User: What is the target, and where does the binder sit?

Advisor: It is a DUF2267 domain-containing protein from Streptomycetaceae, possibly just one domain of it. The site combines helices and loops, and a minibinder meets it with two helices and their connecting loop.

User: These are the sequences.

Target: MQHSQAPAAPGTTPALSYDRMLEQVRRNGAYATRERAEHAVTAVLSALGRRLTGEERVELAARLPREAAEILAAQIPQNTPMTGWAFVKDIADRTGAGLAITRWDVGSVLTVVARLAGPALLDRILTQLRPGYALLFGRAELLQAA

Starting binder: SREERERAVFERMAARLRAMKAEGFLKEAGDDVRELVRRLAARAREIAGEEDPGYAERMRRRLEEVVRA

Advisor: The site includes target A100, I101, R103 and W104 on one helix, W85 and V88 on another, and the A30–A32 loop. All structures and binding effects here are computed predictions, not measurements.

User: What does A19Q+R43Q do to the binder?

Advisor: A19, in helix 1, has no stable contact; R43, in helix 2, touches target A30 and lies near target R26. The variant ranks better and becomes the baseline. Q19 forms no lasting contact, while Q43 meets target Y31 and hydrogen-bonds to A32's backbone. Binder R39 gains a salt bridge to target D105. Relieving repulsion between arginines may help, though neither mutation is isolated.

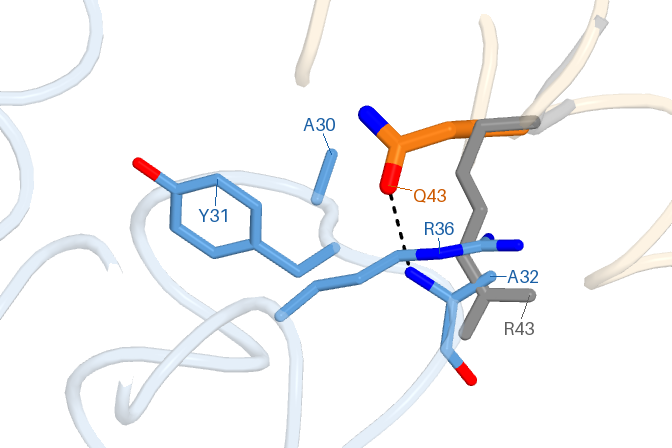
R43Q beside target A30, Y31 and A32, with the old side chain gray, the new orange and the target blue. The close-ups each come from a single predicted structure, whose polar contacts are dashed; some don't hold up in repeat predictions, and the text doesn't count them.

User: And R34S+Q43R?

Advisor: R34, in helix 2, has no regular partner; Q43 holds the target's Y31–A32 stretch. The modelled interaction gets much weaker. R43 bonds to target G29's backbone and takes over D105 from binder R39, but loses A32. That loop may prefer a neutral side chain, although R34S could contribute.

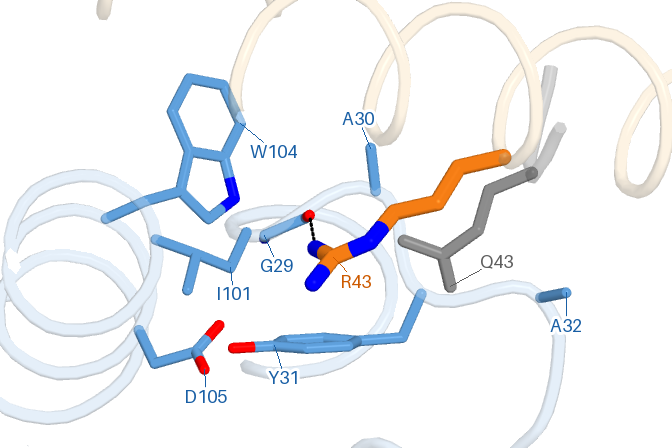
Q43R with target G29, Y31, A32 and D105.

User: What about L17D+R39T?

Advisor: L17, in helix 1, rests on target W104; R39, in helix 2, contacts target I101 and D105. This variant underperforms badly in silico. No reliable pose emerges, so new contacts are unknown. Putting a charge against tryptophan's ring is plausibly costly, and the salt bridge is also removed.

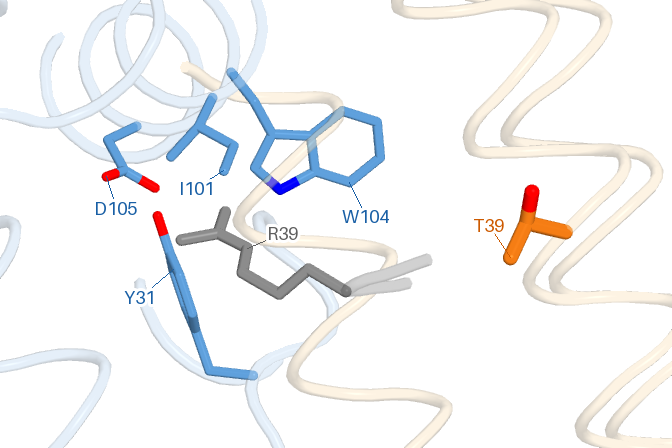
R39T overlaid on the earlier pose, near target I101, W104 and D105.

User: How does E28V+L36I fare?

Advisor: Loop residue E28 touches target W85; L36, in helix 2, covers target A100, I101 and W104. It ranks worse. V28 loses W85. I36 keeps its partners, but the pose shifts and binder M13 and L17 leave W104. Isoleucine's earlier branching may fit less well.

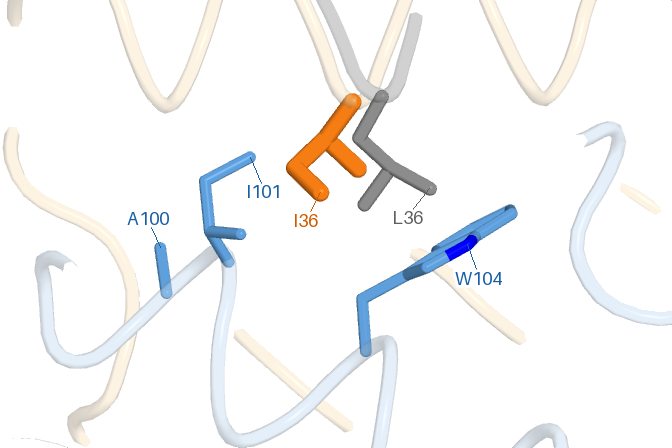
L36I with target A100, I101 and W104.

User: And R12Q+R16D, in helix 1?

Advisor: R12 bonds to target R27's backbone; R16 lies on target W104 and hydrogen-bonds to N28 and S108. The modelled interaction becomes far weaker. The binder docks differently, with Q12 at target E141 and D16 paired with target R103. Losing the arginines' reach and hydrogen bonds probably unseats the helix.

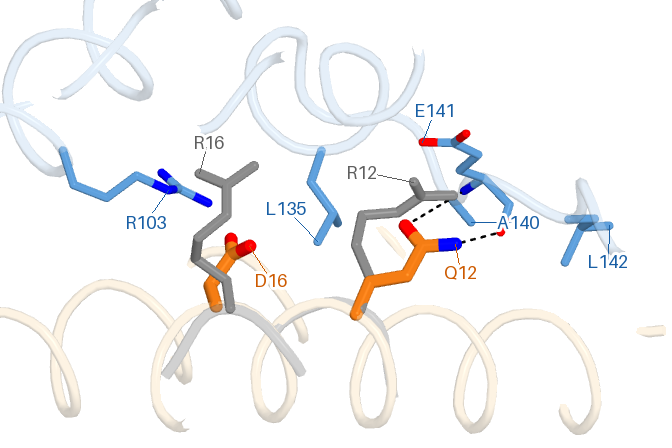
R16D+R12Q with target R103, L135 and E141.

User: What happens with V33I+L36A?

Advisor: V33, in helix 2, grazes target A100; L36 spans A100, I101 and W104. The pair ranks far worse. I33 still only grazes, while A36 cannot reach W104, and the bonds to target D105 and A32 disappear. Alanine probably leaves a hydrophobic gap.

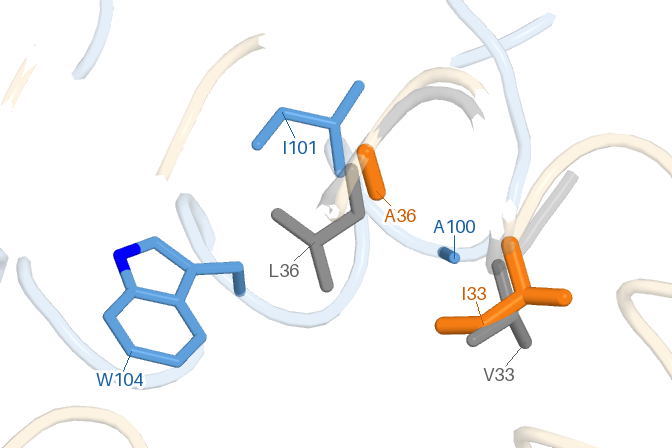
L36A+V33I with target A100, I101 and W104.

User: What about E23K+D32N?

Advisor: E23, in helix 1, pairs with target R103 and touches L135; D32, in helix 2, meets target G98 and L99's backbone. The ranking is essentially unchanged, so the baseline stays. K23 keeps only L135 and N32 only G98, suggesting the salt bridge is dispensable.

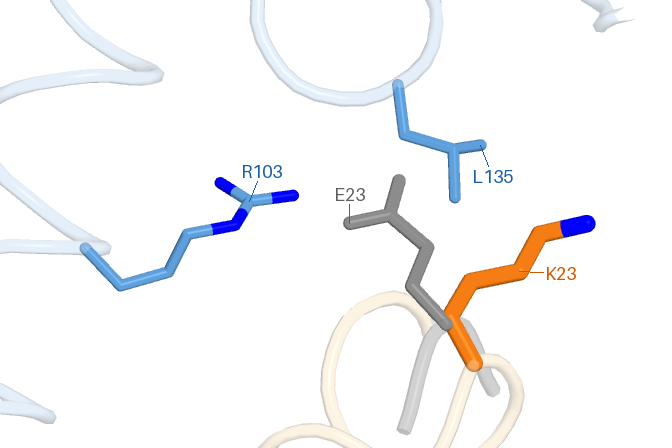
E23K with target R103 and L135.

User: And E23D+I47A?

Advisor: E23 contacts target R103 and L135; I47, in helix 2, leans on target A30 and A32. The variant falls far behind, ranking much worse. D23 retains both contacts, whereas A47 only brushes A32, so lost hydrophobic cover on the loop is the likelier cause.

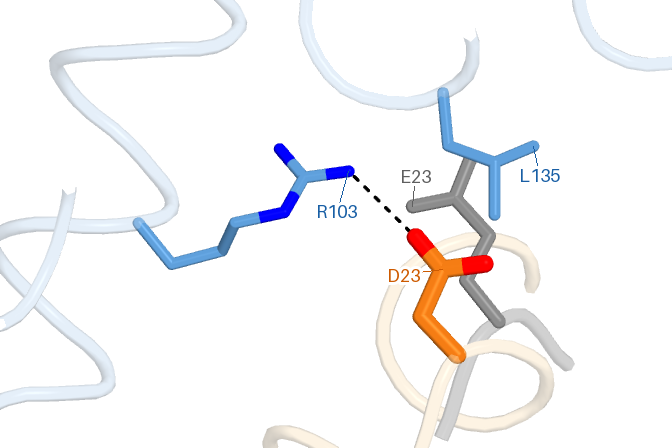
E23D with target R103 and L135.

User: What does V33T do alone?

Advisor: V33 only skims target A100. This mutation outperforms the baseline in silico and is carried forward. T33, similar in size but polar, makes equally little contact. Binder M20, L26 and D32 gain contacts with A100 while others lapse elsewhere, so the benefit may be indirect.

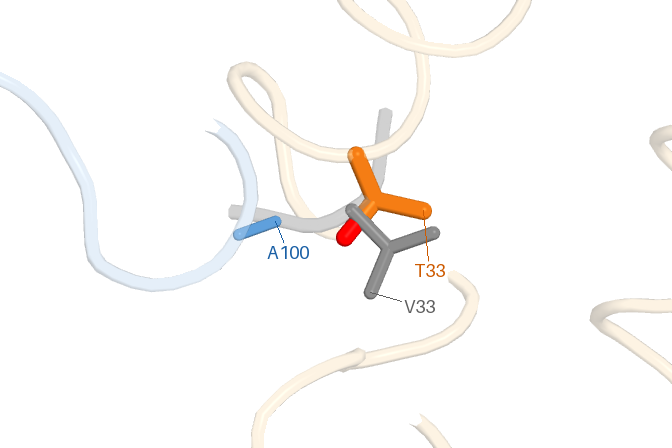
V33T beside target A100.

User: How about M13E+Q43I?

Advisor: M13, in helix 1, lightly touches target A30 and W104; Q43 sits against target A30 and A32. The modelled interaction gets weaker. E13 lies on W104 and I43 keeps the same partners. A charge beside the ring, or losing glutamine's hydrogen-bonding ability, could be responsible.

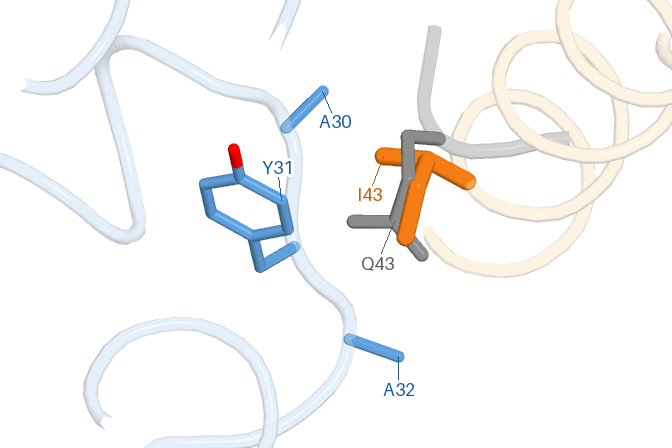
Q43I with target A30, Y31 and A32.

User: And F25Y+Q43E?

Advisor: Loop residue F25 nestles among target W85, V88, L99 and R103; Q43 meets target A30 and A32. Together they underperform in silico. Both replacements keep those partners, and E43 adds a bond to A32's backbone, though binder L26 leaves target A100. The contacts offer no clear explanation.

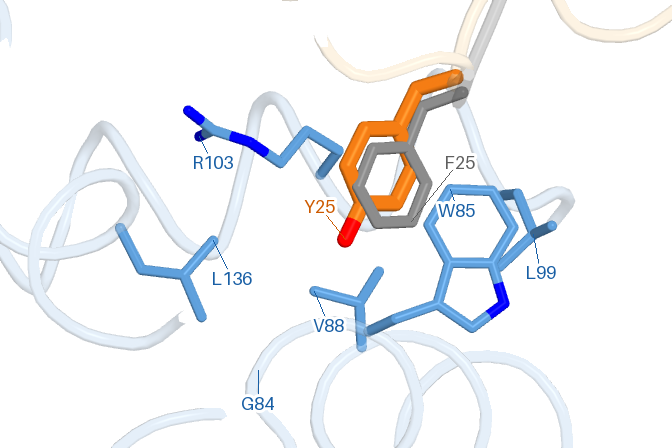
F25Y with target W85, V88, L99 and R103.

User: What comes of Q19Y+E23W?

Advisor: Both old residues touch target L135, and E23 also pairs with R103. It ranks much worse. Y19 adds target A140, E141 and a bond to L135's backbone; W23 keeps only L135, and binder Q43 loses target A32. Since E23K+D32N tolerates losing the salt bridge, aromatic bulk is the likelier problem.

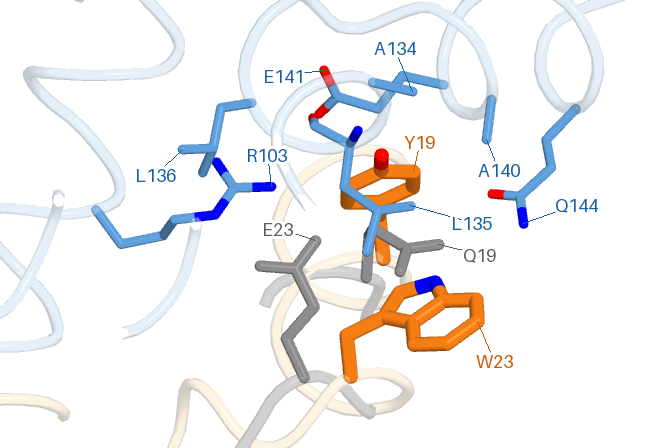
Q19Y+E23W with target R103, L135, A140 and E141.

User: And F25W+R39S?

Advisor: F25 occupies the target's W85 pocket; R39 by now only brushes target I101. The modelled interaction gets stronger, making this the baseline. W25 retains W85, V88 and R103 but loses L99, and S39 stays marginal. Binder E35 gains a bond to target G98's backbone, while D32 loses its backbone bonds. The broader ring may fill the pocket better, but either mutation could be responsible.

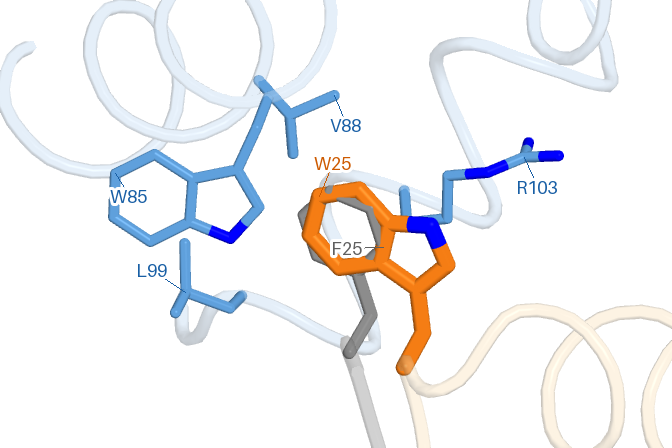
F25W with target W85, V88, L99 and R103.

User: What about E6K+E28P?

Advisor: Neither E6, in helix 1, nor loop residue E28 holds a contact in this baseline. The variant ranks about level and is not kept. Neither replacement engages the target, which probably explains the tolerance.

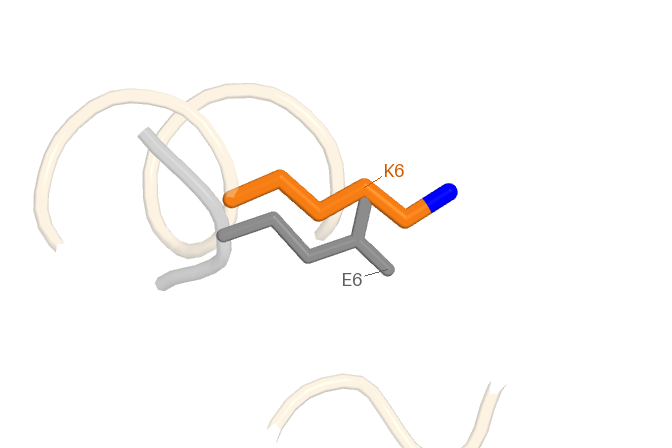
E6K, with no target residue close enough to draw.

User: And E46Y?

Advisor: E46, in helix 2, touches target A32. In silico, the mutation underperforms by a wide margin. Y46 still meets A32, while binder R12 loses target N28 and E35 loses G98, with small gains elsewhere. The ring's bulk or the missing charge may disturb the fit, but the contacts leave this unsettled.

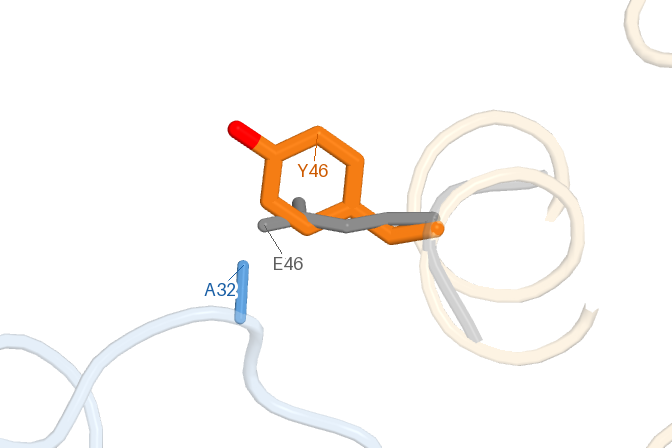
E46Y beside target A32.

User: How does W25V+I47M do?

Advisor: W25 contacts target W85, V88 and R103; I47 covers target A30, Y31 and A32. The modelled interaction is far weaker. V25 loses V88 and M47 keeps only A30, so thinner packing at both patches is the probable cause.

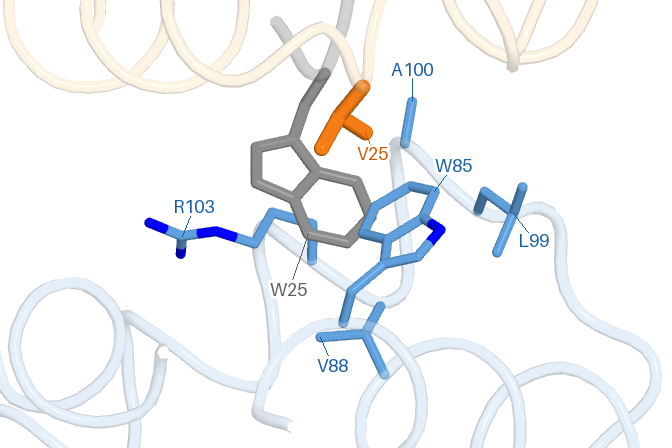
W25V with target W85, V88 and R103.

User: And M20L+E23Q?

Advisor: M20, in helix 1, lies across target A100, R103 and W104; E23 pairs with R103 but sits near target E141. The ranking barely moves, and the baseline stands. L20 keeps R103 and W104, and Q23 hydrogen-bonds to R103, apparently enough to preserve the fit.

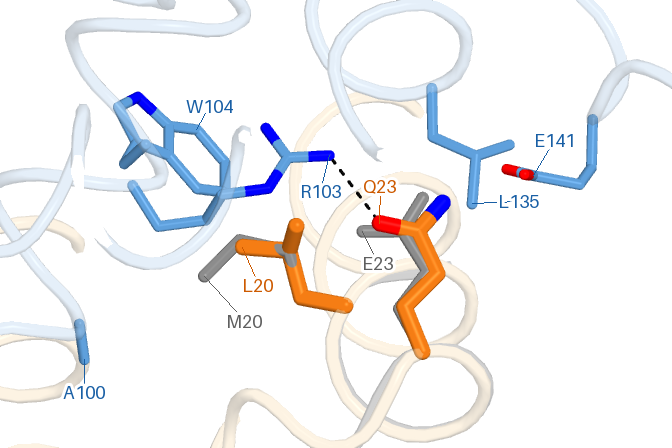
M20L+E23Q with target A100, R103, W104 and L135.

User: Which design is best overall?

Advisor: The one carrying A19Q+F25W+V33T+R39S+R43Q, which ranks far better than the start and has a confidently predicted interface.

Final binder: SREERERAVFERMAARLRQMKAEGWLKEAGDDTRELVRSLAAQAREIAGEEDPGYAERMRRRLEEVVRA

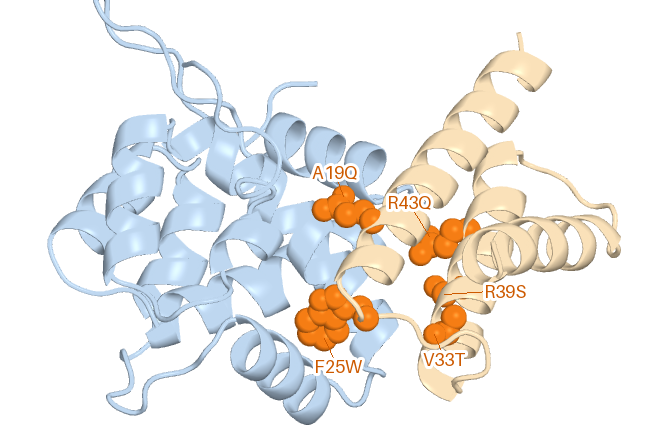
The final complex, target pale blue and binder pale orange, with changed side chains as orange spheres.

User: What does this target want from a binder?

Advisor: The predictions favor hydrophobic cover around target W104, from binder M13, L17, L36, L40 and methionine or leucine at 20, with binder R16 supplying hydrogen bonds to target N28 and S108. They favor tryptophan at binder 25 for the W85 pocket, and neutral Q43, branched I47 and E46 along the target's A30–A32 loop. Threonine beats valine at binder 33, while the salt bridge from binder 23 appears optional.

They disfavor acids at binder 13, 16 and 17, small side chains at 25, 36 and 47, arginine at 43, and aromatics at 19, 23 and 46. Most of these preferences come from paired mutations, so the individual assignments remain inferences.